Mutations in a minibinder against a Corynebacterium CHY zinc finger

Target, a CHY zinc finger (possibly one domain of a larger protein): MAPAPSPRPAIHGVDVDPYGRCCHYRSSVDVIANRCATCNAWWACYQCHEQCADHPFGTVSVDADNTILCGVCGITMGYVLYARTHSCPHCGHGFNPGCALHKELYFHT

Starting binder, 83 residues: SFEREVEADLFIYKNVFDWYVEDPEILRRAERIMEETRRLLEEYERFLRRGGAGNRRLTEEYRRRLKALLRRLYERAEKYAGQ

Predicted starting complex, target first:
Amino acid sequence: MAPAPSPRPAIHGVDVDPYGRCCHYRSSVDVIANRCATCNAWWACYQCHEQCADHPFGTVSVDADNTILCGVCGITMGYVLYARTHSCPHCGHGFNPGCALHKELYFHT
Amino acid sequence: SFEREVEADLFIYKNVFDWYVEDPEILRRAERIMEETRRLLEEYERFLRRGGAGNRRLTEEYRRRLKALLRRLYERAEKYAGQ
Repeated sequence: MAPAPSPRPAIHGVDVDPYGRCCHYRSSVDVIANRCATCNAWWACYQCHEQCADHPFGTVSVDADNTILCGVCGITMGYVLYARTHSCPHCGHGFNPGCALHKELYFHT
Repeated sequence: SFEREVEADLFIYKNVFDWYVEDPEILRRAERIMEETRRLLEEYERFLRRGGAGNRRLTEEYRRRLKALLRRLYERAEKYAGQ
């Protein structure tokens, strides 16, 4: 991961654009990233982590803060807030509702 | 709480089905399952408010029925999963 300062945290993955959209999920709303507890990095999707990382995805608690990142504006939030919204609570950019279905890949209870 | 998790899951499923499902008949079928889940959740909440948590068998039966409905919703929604 590059250490250079930016207005938002770096998002890792394959062919990641400025809004955190990877080669696997490229629609206008595919802008969230999840934090892996093992490498403490933000990943554009689960498949990106499987392709790039040398470890299994480190799940985070559903109650943990700062586990989901908006790739548009860079704010972070926890699962509870994320699961109750259609869009970023800070910048208003829409989120792909299908991403919330992957709760078990990224979170533990 | 379990009840809050069920509510959060229903919100997610509604958003997914509204966004991805174009066929009104398919959408109505998913909506019926969500409504059934909502009604059962309300029944469970009333049961808890009346002190029912001491009845472990009925508590587990409510939770089992709610989990089964959520599984049915997941099976209908999983092809739309994203990042």

The site spans target helices and loops. The binder's first helix lies against target Ala83 to His86, Pro97, Ala100 and Leu101, and its third helix also meets Leu101. Its C-terminal tail runs past target Tyr25, Gly98 and His102. All structures and outcomes here are computed predictions, untested by experiment. Each variant is made from the best design so far, called the parent.

1. Problem: What does Phe11Met+Tyr13Gln do in the binder's first helix? Solution: The calculation disfavors it. In the parent, Phe11 rests against target Ala83, Arg84, Thr85 and His86, and Tyr13 against target Leu101. The variant cannot be placed reliably. Lost aromatic packing may be responsible, but the two mutations cannot be separated.

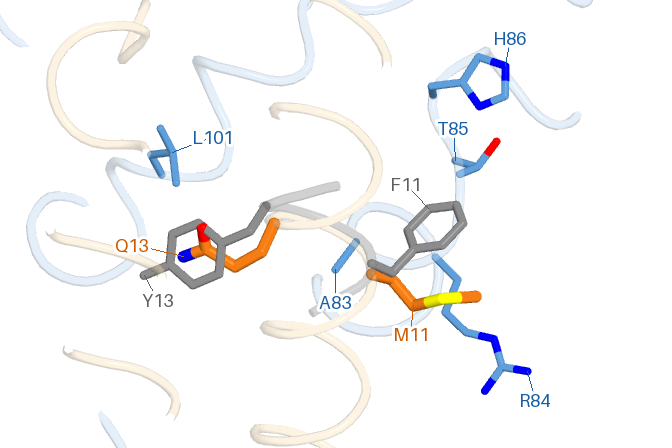
Phe11Met+Tyr13Gln near target Ala83 to His86 and Leu101, with old side chains gray, new ones orange and target residues blue. In every panel, a dashed line is a polar contact in that particular model; the text goes by what most predictions agree on, which may be fewer bonds.

2. Problem: How does Ile12Met+Val16Thr fare on the same helix? Solution: It is disfavored. Binder Ile12 contacts target Ala83 and Ala100, while Val16 meets target Pro97 and Leu101; their replacements have uncertain positions. Flexible methionine, polar threonine or both may suit this nonpolar patch less well.

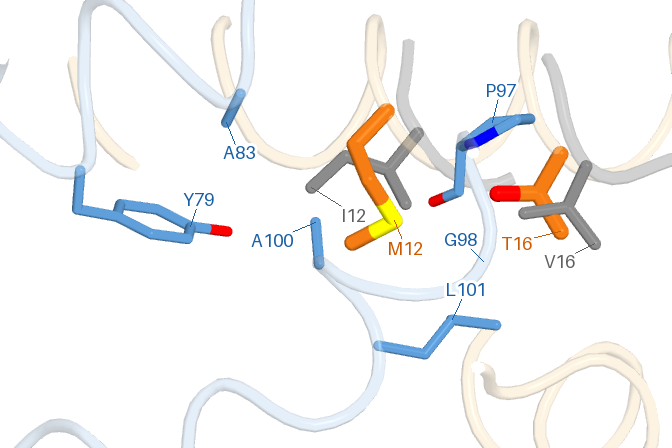
Ile12Met+Val16Thr with target Ala83, Pro97, Ala100 and Leu101.

3. Problem: What follows from Ile12Phe+Tyr80Phe? Solution: The pair is disfavored, with no dependable placement. A ring replaces the isoleucine beside target Ala83 and Ala100, while binder Tyr80, which only grazes target Gly98 and Leu101, loses its hydroxyl. Crowding at position 12 is plausible, though neither mutation is isolated.

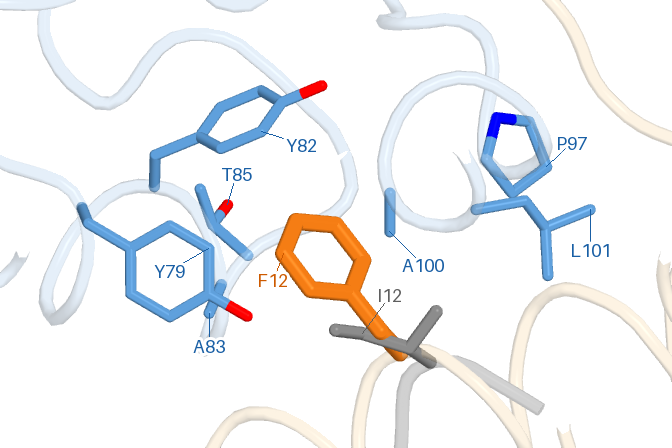
Ile12Phe amid target Tyr79, Ala83, Ala100 and Leu101.

4. Problem: How does Gln83Ala affect the binder's C-terminus? Solution: The calculation disfavors it. Binder Gln83 nestles among target Tyr25, Asp30, Ile32, Cys45 and Cys99, hydrogen-bonding to the target backbone at Asp30, Ile32 and Ala44. Alanine lacks both the reach and the amide, which probably explains the variant's uncertain docking.

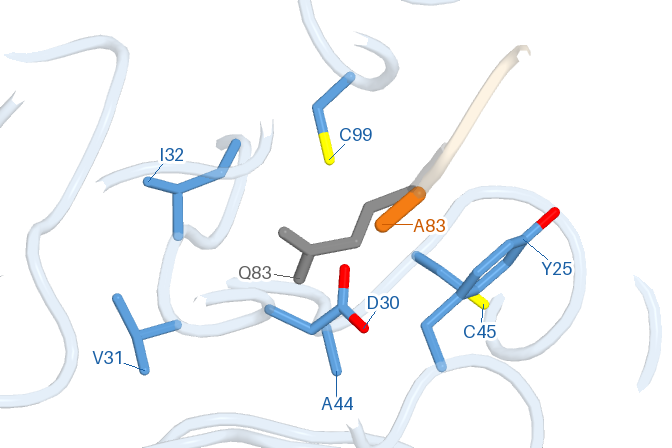
Gln83Ala with target Tyr25, Asp30, Ile32 and Ala44.

5. Problem: What happens with Ile12Trp? Solution: It is disfavored, and its contacts are unresolved. The space that isoleucine fills beside target Ala83 and Ala100 may be too shallow for an indole.

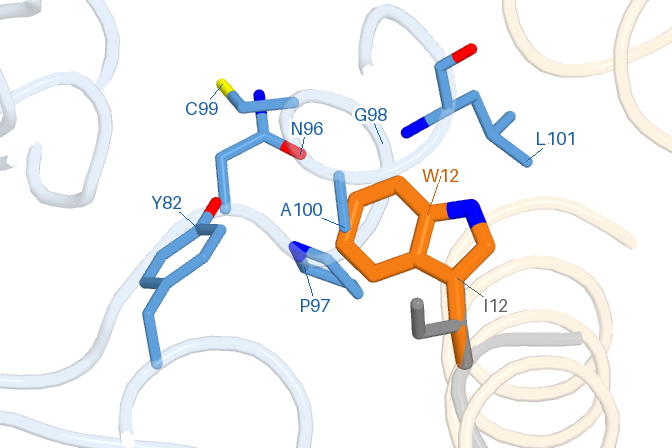
Ile12Trp, overlaid on the parent's pose, near target Tyr82, Pro97, Ala100 and Leu101.

6. Problem: How does Asp9Leu+Phe11Leu compare with the parent? Solution: The calculation disfavors it and settles on no trustworthy arrangement. Binder Asp9 has no consistent partner, whereas Phe11 covers target Ala83 to His86. Removing either the surface charge or the ring could be the cost.

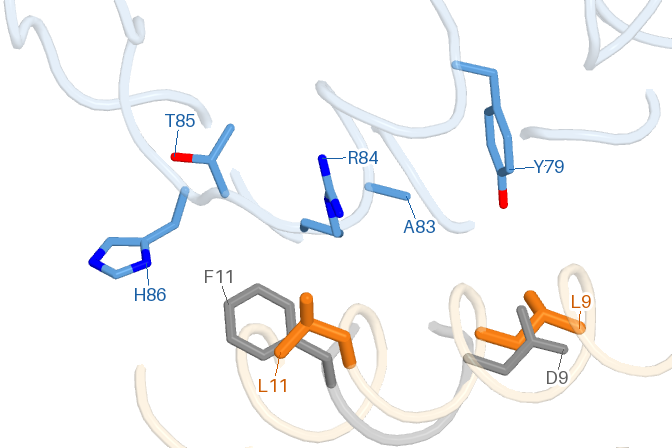
Asp9Leu+Phe11Leu beside target Tyr79 and Ala83 to His86.

7. Problem: What does adding a hydroxyl through Phe11Tyr do? Solution: This is disfavored. The ring that lies against target Ala83 to His86 is retained, yet the binder's position becomes uncertain. The contacts do not explain why.

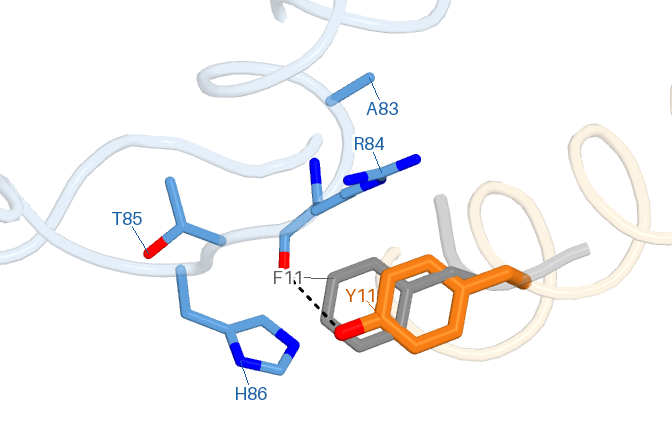
Phe11Tyr beside target Ala83 to His86.

8. Problem: And Ile12Tyr, one residue along? Solution: It is disfavored, leaving no reliable picture of the packing at target Ala83 and Ala100. Together with the methionine, phenylalanine and tryptophan variants, this suggests that the spot prefers a compact, branched side chain.

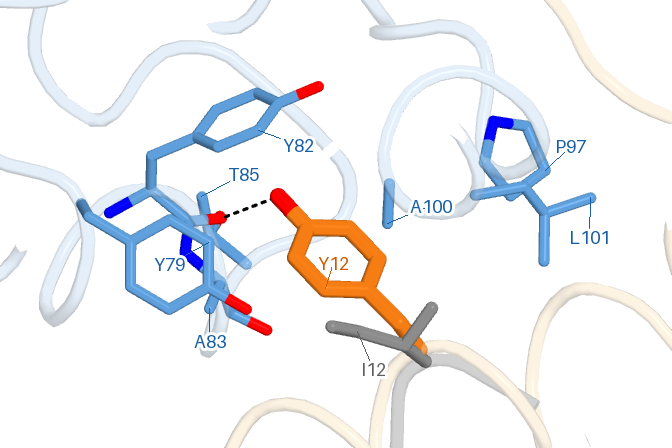
Ile12Tyr amid target Tyr79, Ala83, Ala100 and Leu101.

9. Problem: What follows from Ala8Asp+Trp19Tyr in the first helix? Solution: The calculation favors it, and it becomes the parent. Binder Ala8 has no lasting contact, but Asp8 forms a salt bridge with target Arg84. The smaller Tyr19 keeps target Pro97 and gives up Val29, while binder Asn15 loses its hydrogen bond and packing with target His86. The new charge pair may outweigh those losses, although neither mutation is tried alone.

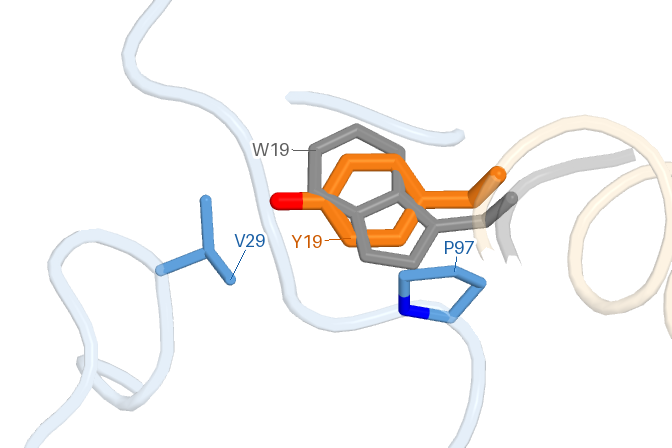
Trp19Tyr with target Val29 and Pro97.

10. Problem: How does Val16Glu fare? Solution: It is strongly disfavored. Binder Val16 sits against target Pro97 and Leu101, and the variant has no credible docked position. Burying a carboxylate there would probably strip away its water without supplying a compensating charge.

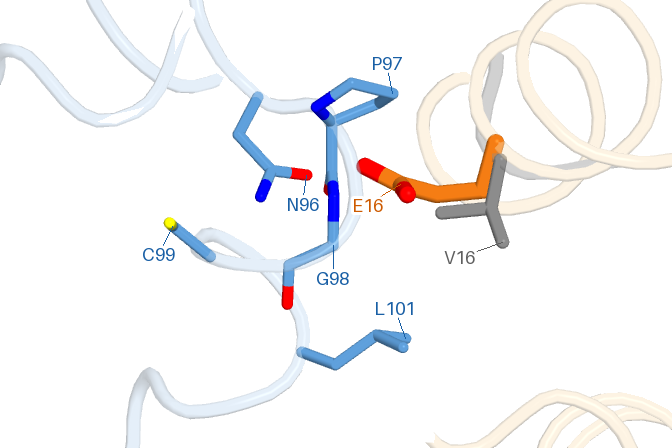
Val16Glu, overlaid on the parent's pose, near target Pro97 and Leu101.

11. Problem: What happens with Phe11Arg? Solution: It is strongly favored and is carried forward. In this parent, Phe11 lies against target Arg84 and Thr85; Arg11 merely brushes target Ala83. Binder Asp8 trades target Arg84 for a salt bridge with Lys103, plus a hydrogen bond and packing with Tyr79. A close approach of like charges, binder Arg4 and target Arg84, also disappears. The gain therefore seems indirect, and may depend on Asp8, which the earlier position 11 variants lack.

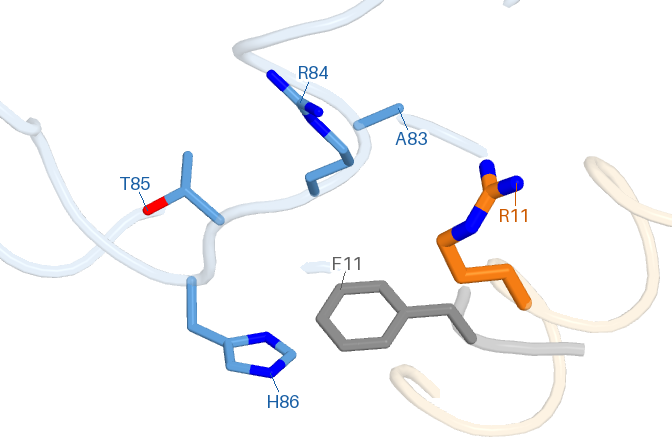
Phe11Arg beside target Ala83 to His86.

12. Problem: What does Ala81Gly do in the binder's tail? Solution: The calculation strongly disfavors it. Alanine packs against target Leu101 and His102, whereas glycine only skims these, Tyr25 and Gly98. Binder Asp8 also loses target Tyr79 and Lys103. Removing the methyl group may loosen the tail and unsettle the wider interface.

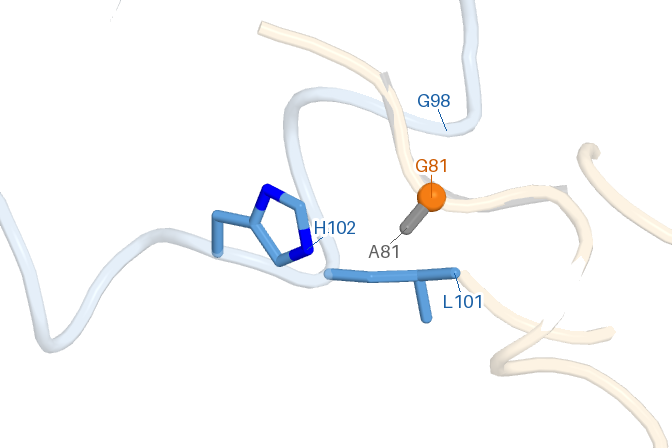
Ala81Gly with target Gly98, Leu101 and His102.

13. Problem: What about Ala81Asp at the same position? Solution: It is favored and becomes the parent. Asp81 gives up alanine's packing with target Leu101, but touches and hydrogen-bonds to target Tyr25 and His102. Binder Gln83 adds a hydrogen bond to the backbone of target Gly20 and packing with Ala44 and Cys45. A carboxylate likely suits this spot because both tyrosine and histidine can donate hydrogen bonds.

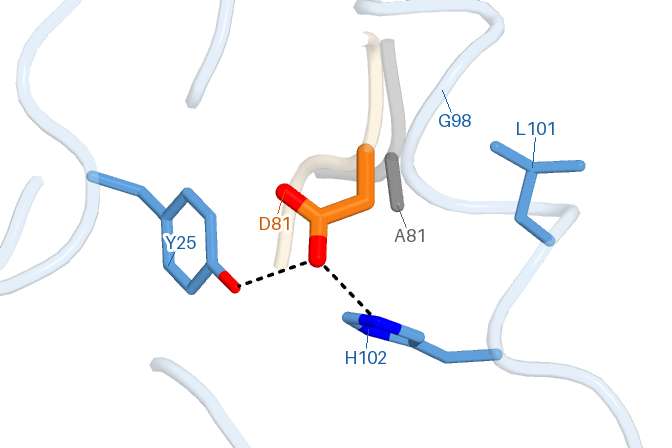
Ala81Asp with target Tyr25, Gly98, Leu101 and His102.

14. Problem: How does Ala77Gly fare in the third helix? Solution: It is disfavored. Alanine's packing against target Leu101 dwindles to a glancing touch. The missing methyl group and glycine's poor helix propensity could both contribute.

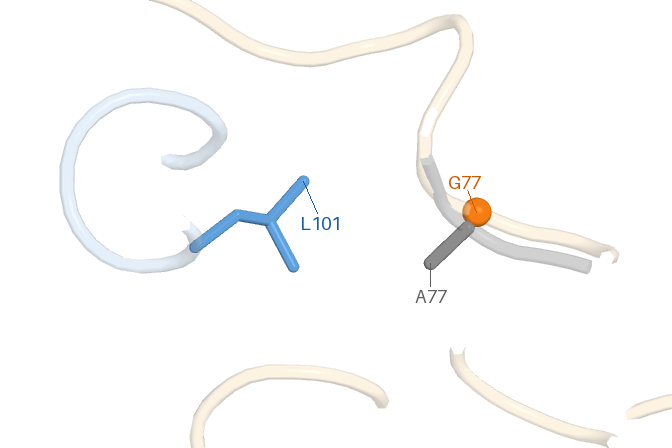
Ala77Gly beside target Leu101.

15. Problem: What follows from Gly82Leu in the tail? Solution: The calculation strongly disfavors it. The backbone of binder Gly82 hydrogen-bonds to target His102 and to the backbone of target Gly98. With leucine, the complex is poorly defined, perhaps because a side chain obstructs that close approach.

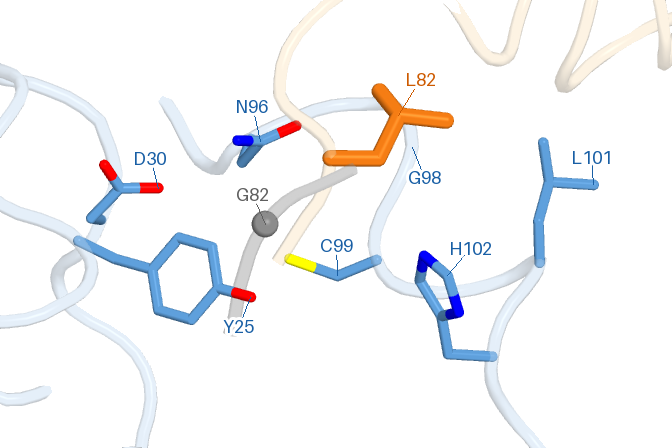
Gly82Leu amid target Tyr25, Asp30, Gly98 and His102.

16. Problem: How does the unbranched Gly82Met compare with the parent? Solution: It too is strongly disfavored, and the placement is too uncertain to confirm the bonds to target Gly98 and His102. Both replacements suggest a need for glycine's small size or its unusual backbone freedom.

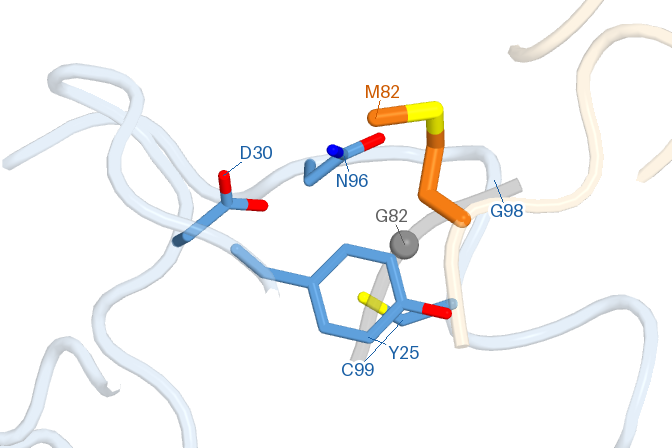
Gly82Met amid target Tyr25, Asp30, Asn96 and Gly98.

The best design carries Ala8Asp+Phe11Arg+Trp19Tyr+Ala81Asp, and the calculation strongly favors it over the start.

Final sequence: SFEREVEDDLRIYKNVFDYYVEDPEILRRAERIMEETRRLLEEYERFLRRGGAGNRRLTEEYRRRLKALLRRLYERAEKYDGQ

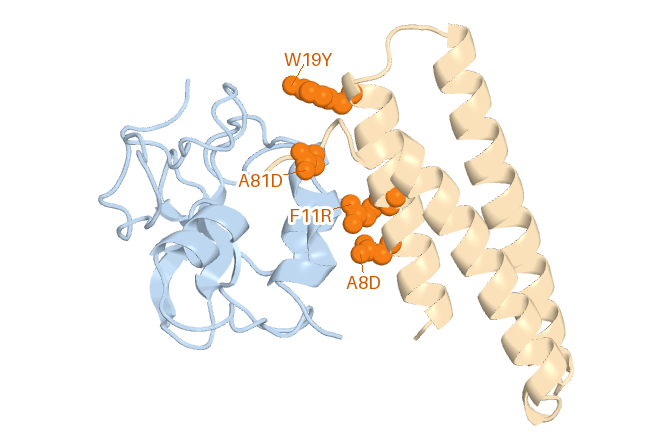
The final complex, with the target pale blue, the binder pale orange and side chains that differ from the start as orange spheres.

The predictions favor a nonpolar center with polar partners around it. Binder Ile12, Tyr13, Val16, Tyr19 and Ala77 cover the patch formed by target Pro97, Ala100 and Leu101, with compact, branched hydrophobic residues preferred at 12 and 16. Alongside, the favored pairing is aspartate at 8 and arginine at 11. In the final model both hydrogen-bond to target Tyr79, Arg11 also bonds to the backbone of target Ala83, and binder Glu5, Asp8 and Asp9 form salt bridges with target Lys103.

In the tail, the predictions favor a hydrogen-bond acceptor at 81 for target Tyr25 and His102, glycine at 82, and glutamine at 83 to reach the target backbone. They argue against aromatic rings at binder position 12, negative charge at 16, glycine at 77 or 81, bulk at 82, and trimming 83 to alanine.